Student: An arginine stands on a helix of this target, a VapC family toxin from a Sphingomonas type II toxin-antitoxin system, and a nanobody is modelled against it.

The target sequence: MFYLDASAAVAAIAQEVHSEAMWQWLDEHAVDPILCSGWTGTEVASALSIKVRTGAYSMEDRVVAWNNWRRLRDASLADIAVIPEHFETATRFLDRPDLGLRAGDALHIAIAESGGLRLVTFDTQMADAALQLGVPVEAL

The starting nanobody: QVQLQESGGGLVQAGGSLRLSCAASGSFSKYGMMGWYRQAPGKQREFVAISLMRGTDYAGSVKGRFTISRDNAKNTVYLQMNSLEPEDTAVYYCNVVYGVKEYWGQGTQVTVSA

The two are predicted to dock like this:
Amino acid sequence: MFYLDASAAVAAIAQEVHSEAMWQWLDEHAVDPILCSGWTGTEVASALSIKVRTGAYSMEDRVVAWNNWRRLRDASLADIAVIPEHFETATRFLDRPDLGLRAGDALHIAIAESGGLRLVTFDTQMADAALQLGVPVEAL
Amino acid sequence: QVQLQESGGGLVQAGGSLRLSCAASGSFSKYGMMGWYRQAPGKQREFVAISLMRGTDYAGSVKGRFTISRDNAKNTVYLQMNSLEPEDTAVYYCNVVYGVKEYWGQGTQVTVSA
Repeated sequence: MFYLDASAAVAAIAQEVHSEAMWQWLDEHAVDPILCSGWTGTEVASALSIKVRTGAYSMEDRVVAWNNWRRLRDASLADIAVIPEHFETATRFLDRPDLGLRAGDALHIAIAESGGLRLVTFDTQMADAALQLGVPVEAL
Repeated sequence: QVQLQESGGGLVQAGGSLRLSCAASGSFSKYGMMGWYRQAPGKQREFVAISLMRGTDYAGSVKGRFTISRDNAKNTVYLQMNSLEPEDTAVYYCNVVYGVKEYWGQGTQVTVSA
């Protein structure tokens, strides 16, 4: 079973450098359970907001991209609830400065770890940290 | 650019069936989202069904009666409409979303008589 971080989610709903690889991966795993969380959704919203602020997207582009996310999530993904224990685990992961983790990345890894899920991400720093923490990472 | 051609609309009696087709032309990846919306006279355009790169979704009012499918080799999406009711009468529009680009067909009329 798989868990998507924000980089994977954004690749799935936009046309970016990783999008073709992510689309192919989704097609190849058409019957496999794929999960996201409310944190994934929040970070997708943040990424789309940044694209508008930087001029990469118009406001209308953001509406389309957000609708892409909602449809993908509702039709294709299952939800894993974010619970207080995830924040505690993420805090423990951040006790290791050598991992170079940011708080949001640590939360994704904590969620994936709690569900025994394989992390799907295009973020190489998050992927390396997850492996060092014993969380499996999907090759993309 | 993507161009969409709907077909398969028509007049049918309640309880009948129709199959709509929408062929997409131009540059288009099989990973586009393809779907159907409808607009009855005096009403807003509403969602009917969508086929994603994985999975499908339906409006509650059509679930169990309508089935969306696609043929990626032909860049074509289909809507099989069974157990049609007069409330299904509308212009049906094909919709494609690829990245953040959204494309619409010109529509095909479906009329369901009592």

How do they meet?

Tutor: Every structure and binding outcome here is computed rather than measured. Numbering runs sequentially along each chain, not by an antibody scheme. Your arginine, target R71, meets the binder's framework residues Y37 and F47, along with I50 and L52 of CDR2, the second binding loop. CDR1 lies against target W23 and N68, CDR2 extends to target S76, and CDR3 reaches target Y57 and D61.

Student: What happens with Y31N in CDR1 and Y98E in CDR3?

Tutor: Predicted binding is about the same, so the starting design stays. Binder Y31 rests against target W23, Q24 and D27, while asparagine keeps only W23. Binder Y98 contacts target Q15 and W23, while glutamate just grazes Q15. The contacts don't explain why losing both rings costs so little.

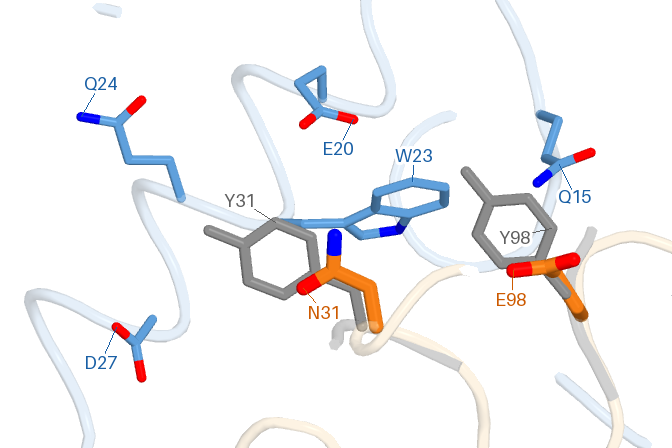
Y31N and Y98E near target Q15, W23, Q24 and D27, with old side chains gray, new ones orange and target residues blue. Only one of the repeated predictions is pictured each time, with dashes for its possible hydrogen bonds; the text counts only contacts that most of the models share.

Student: And G55Y, in CDR2?

Tutor: That substitution is expected to hurt. Glycine only brushes target A75 and S76, whereas tyrosine lies against both and A30, and hydrogen-bonds to the target's L26 backbone. However, binder R54 loses its hydrogen bonds to the backbone of target H29 and D32, so the ring may gain its place at its neighbor's expense.

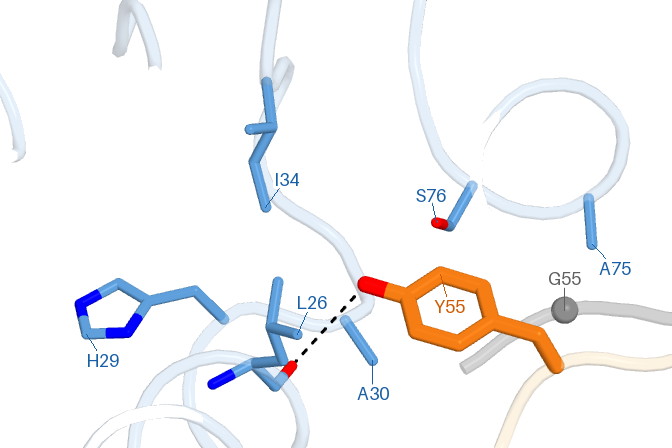
G55Y beside target L26, A30, A75 and S76.

Student: What about R54K with G55N in the same loop?

Tutor: This variant is predicted to bind more tightly and becomes the best design so far. Arginine's hydrogen bonds to the backbone of target H29, D32 and S76 give way to a lysine that touches target A30 and forms a salt bridge with D27. Asparagine settles against target A75 and hydrogen-bonds to S76. Both polar pairings look suitable, but neither substitution can be credited alone.

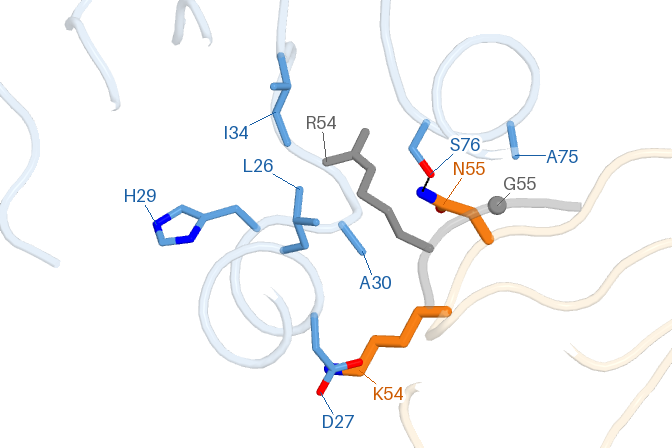
R54K and G55N with target D27, A30, A75 and S76.

Student: From there, how do M53H in CDR2 and E102W in CDR3 fare?

Tutor: Predicted binding is far weaker. Binder M53 lies across target W23, L26 and D27, and binder E102 touches target V64. With both flexible side chains replaced by rings, the nanobody cannot be placed reliably, leaving no new contacts to interpret.

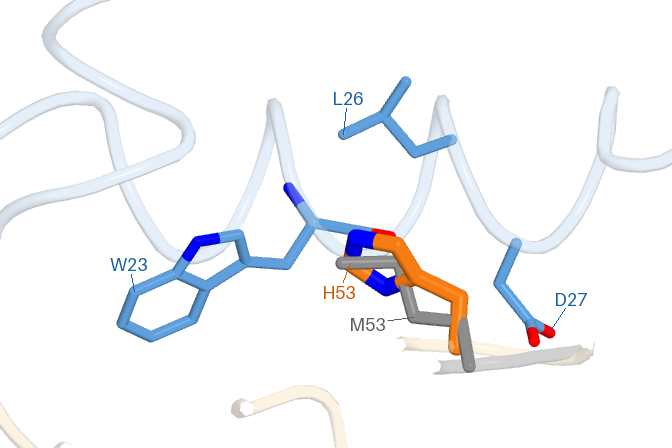
M53H with target W23, L26 and D27.

Student: And E102Y by itself?

Tutor: It is expected to be a much weaker binder. Glutamate touches only target V64, while tyrosine adds target Y57, D61 and A65, plus hydrogen bonds to N68 and the I13 backbone. But the nanobody shifts, and binder I50 leaves target R71. The ring may be accommodated only by disturbing the wider interface.

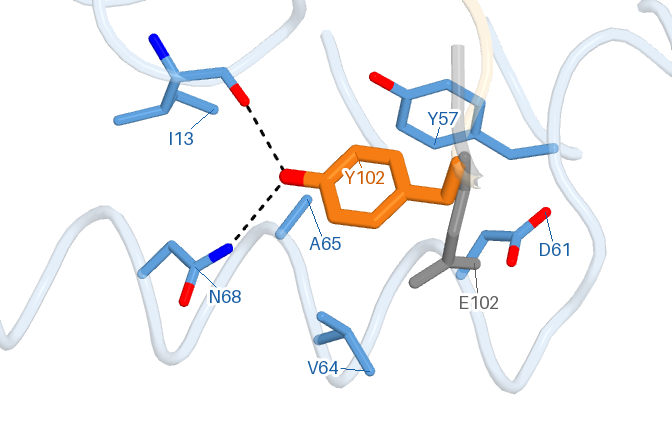
E102Y near target I13, Y57, D61, V64 and N68, with the old binder laid onto the new pose.

Student: What comes of K54R together with G99M in CDR3?

Tutor: The pair is expected to hurt greatly. Beforehand, binder K54 pairs with target D27, and the backbone of binder G99 hydrogen-bonds to target N68. No trustworthy arrangement emerges afterward. Glycine may permit a backbone shape that other residues resist, though its role isn't isolated.

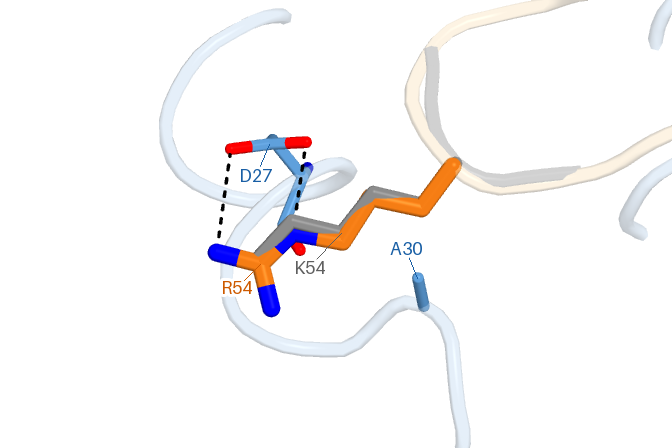
K54R beside target D27 and A30.

Student: How about L52I in CDR2 and V97I in CDR3?

Tutor: This variant is predicted to bind far more weakly. Binder L52 now touches target L72, and isoleucine adds R71 and A75. Either residue at binder position 97 only skims target V64 and N68. Binder V100 loses target A65, but these contacts hardly explain so large a drop.

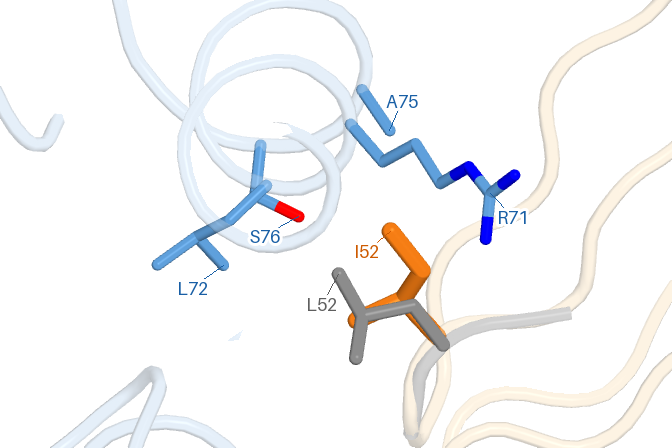
L52I among target R71, L72, A75 and S76.

Student: What do N55W and D57K do in CDR2?

Tutor: They are expected to hurt. Tryptophan spreads over target L26, A30, I34 and S76, trading asparagine's hydrogen bond with S76 for one to the A30 backbone. Lysine removes a negative charge near target D74 and bonds to its backbone. That looks attractive, but binder F47 loses target R71 and binder V100 loses target A65, which may outweigh the gains.

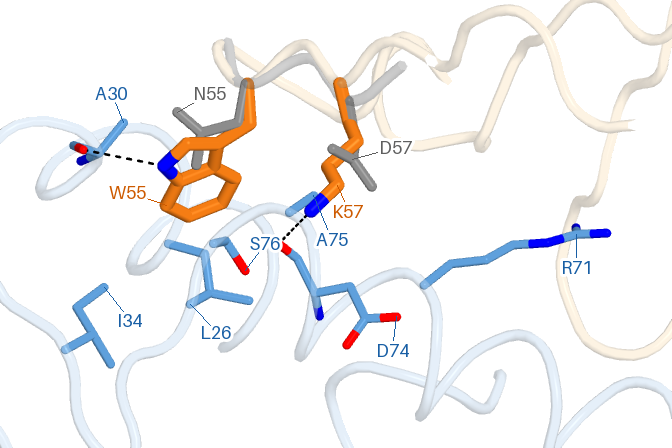
N55W and D57K with target L26, A30, I34, D74 and S76.

Student: And L52M alone?

Tutor: Predicted binding is much weaker. Methionine keeps leucine's contact with target L72 and adds R71, so the contacts offer no clear cause. Perhaps a longer, more flexible side chain fits poorly against this helix.

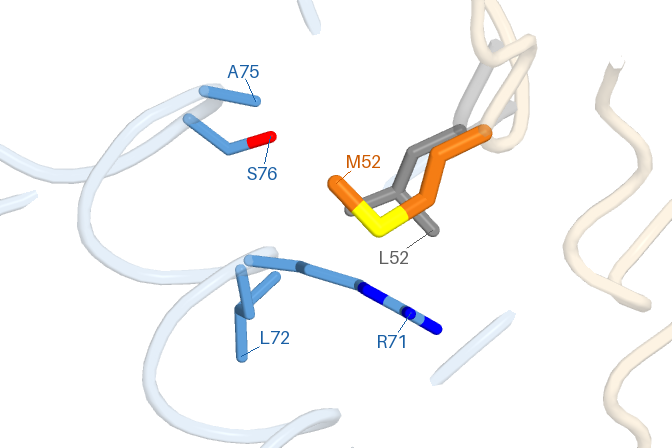
L52M beside target R71 and L72.

Student: What if L52F comes with V97L?

Tutor: That is expected to be a far weaker binder too. Originally leucine meets target L72 and valine sits at the edge of target V64 and N68, but the variant has no dependable placement. Both side chains grow, so crowding is one possible reason.

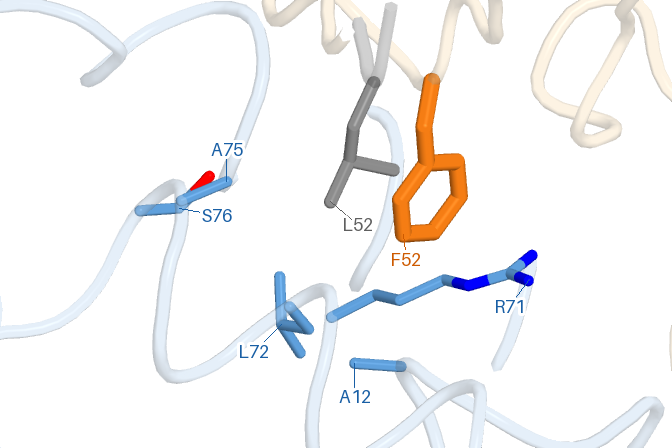
L52F with target A12, R71, L72 and A75.

Student: How does I50Y, at the start of CDR2, turn out?

Tutor: It is expected to hurt badly. Isoleucine leans on target R71, and tyrosine keeps that contact, bonds to the R71 backbone and reaches target A75. Meanwhile binder F47 loses R71 and binder M33 loses target N68. The larger ring seems to disrupt how its neighbors fit around the arginine.

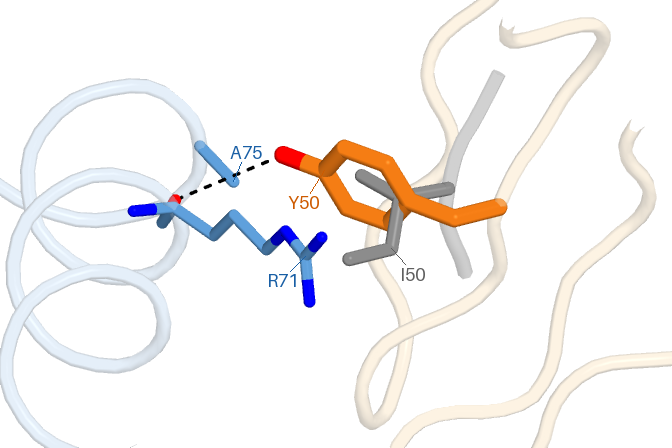
I50Y next to target R71 and A75.

Student: And N55L with V97M?

Tutor: The variant is predicted to bind much more weakly, and its position on the target is uncertain. Leucine's side chain cannot reproduce asparagine's hydrogen bond to target S76, and methionine adds length where valine scarcely reaches target V64 and N68. Either could be responsible.

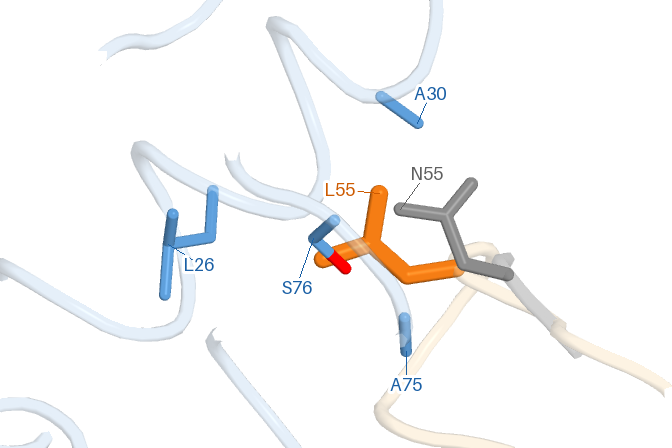
N55L near target L26, A30, A75 and S76.

Student: What does V100L do in CDR3?

Tutor: It is expected to help, and joins K54 and N55 in the best design so far. Leucine retains valine's contacts with target Y57, D61 and A65 and extends to A14, plausibly filling that patch better. Elsewhere, binder K30 gains a salt bridge with target D27 and binder N55 bonds to the target's A30 backbone, though binder Y98 loses target Q15.

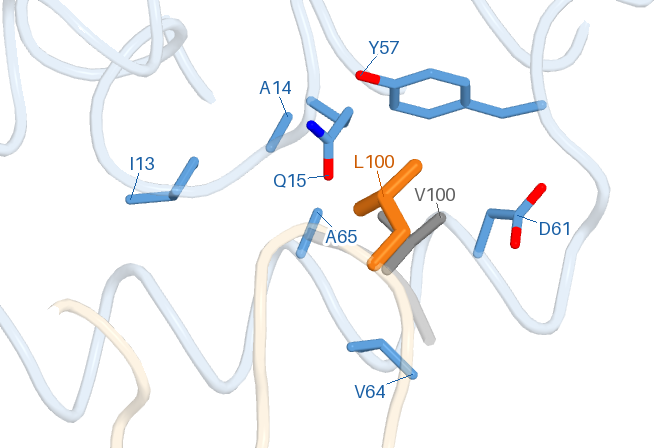
V100L among target A14, Y57, D61 and A65.

Student: On that design, what about M33F in CDR1 with L52V?

Tutor: Predicted binding is stronger, and both are carried forward. Methionine touches target N68, while phenylalanine covers N68, R71 and L72. At binder position 52, valine meets target A75 instead of L72. An aromatic face suits arginine and leucine, and the smaller valine may make room for it, but their effects aren't separated.

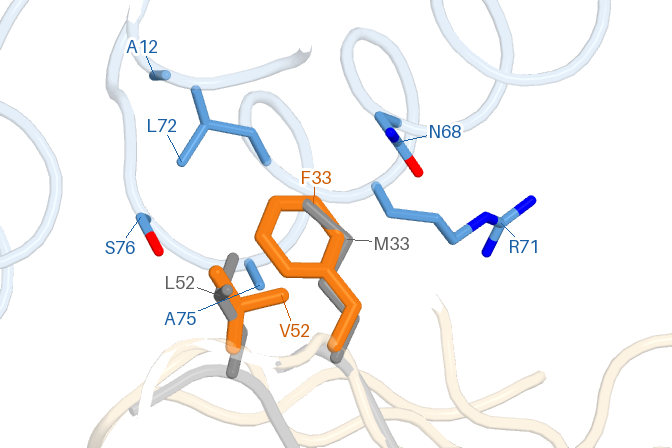
M33F and L52V with target N68, R71, L72 and A75.

Student: And Y31E, in CDR1?

Tutor: That is expected to be a much weaker binder. Tyrosine spans target E20, W23, Q24 and D27, whereas glutamate keeps only W23. Binder Y98 also loses W23, and binder F47 loses target R71. Since asparagine was tolerated here in an earlier paired variant, negative charge near target E20 and D27 may matter more than the missing ring.

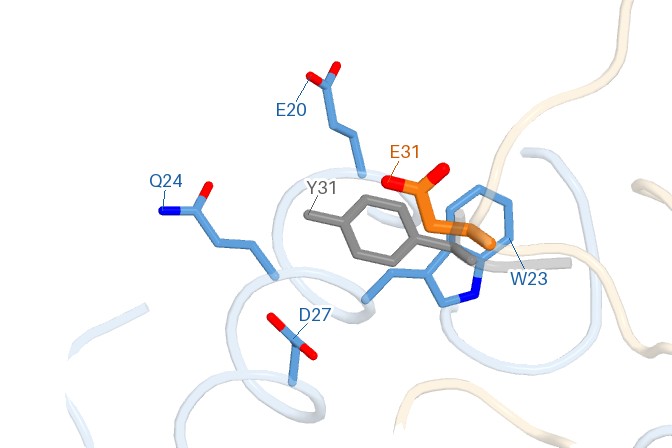
Y31E facing target E20, W23, Q24 and D27.

Student: How do F33W and G99H compare?

Tutor: Together they are predicted to bind more weakly. Tryptophan covers the same target residues as phenylalanine. Histidine reaches target Q15 and W23, but the backbone hydrogen bond that glycine makes to target N68 disappears. That loss is a plausible cause, though tryptophan's bulk could contribute.

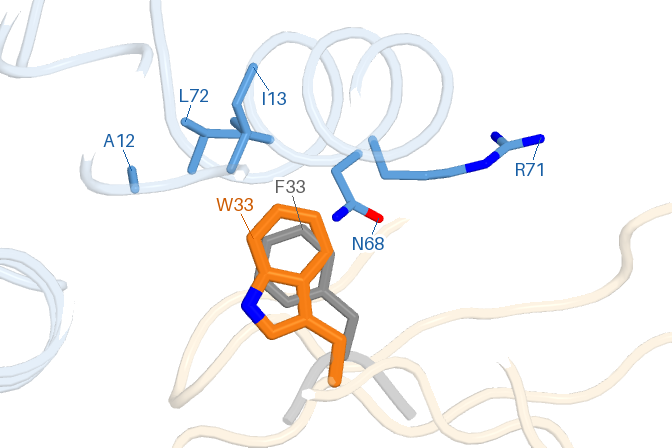
F33W against target N68, R71 and L72.

Student: What about F33I with L100Y?

Tutor: Predicted binding is far weaker. Isoleucine keeps target N68 and R71 but loses L72, and tyrosine keeps target Y57 and D61 but loses A14 and A65. Binder F47 also comes away from R71. Both replacements appear to match their hydrophobic patches less well.

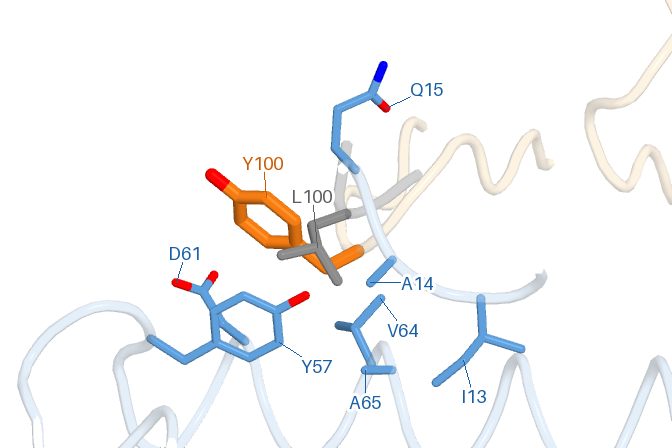
L100Y near target A14, Y57, D61 and A65.

Student: And I50W with K54T?

Tutor: These substitutions are expected to hurt greatly. Tryptophan still touches target R71, but binder F47 loses that arginine, as with I50Y, and binder F33 loses target L72. Threonine hardly reaches target D27 or A30, giving up lysine's salt bridge and its hydrogen bond to the D27 backbone. Crowding and lost charge pairing may both contribute.

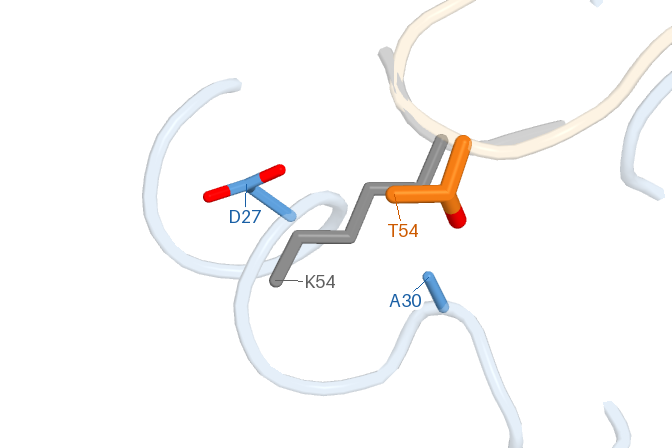
K54T beside target D27 and A30.

Student: Which design comes out best overall?

Tutor: The one carrying M33F, L52V, R54K, G55N and V100L. It is predicted to bind far more tightly than the start, with a confidently modelled interface.

Its sequence: QVQLQESGGGLVQAGGSLRLSCAASGSFSKYGFMGWYRQAPGKQREFVAISVMKNTDYAGSVKGRFTISRDNAKNTVYLQMNSLEPEDTAVYYCNVVYGLKEYWGQGTQVTVSA

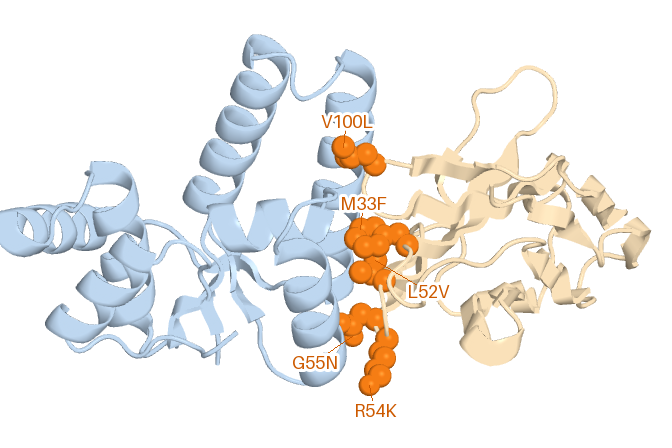
The whole final complex, with the target pale blue, the binder pale orange and side chains that differ from the start as orange spheres.

Student: So what does this target want from a binder?

Tutor: The predictions favor a closely fitted hydrophobic surface along target N68, R71, L72 and A75, made from binder F33, F47 and I50, with a compact V52 accompanying F33. Further along CDR2 they favor a polar pair, K54 for the negative charge of target D27 and N55 for hydrogen bonds to target S76 and the A30 backbone. Binder Y31, M53 and Y98 gather around target W23. In CDR3, the preferred residues are glycine at 99, whose backbone bonds to target N68, and leucine at 100, reaching target A14, Y57, D61 and A65.

They disfavor negative charge at binder position 31, aromatic rings at 50, 55 and 102, and methionine at 52. Variants enlarging V97 or G99 also have weaker predicted binding, though each carries another substitution. Extra contacts at one position often come with losses nearby, so judge each substitution by how the whole interface responds.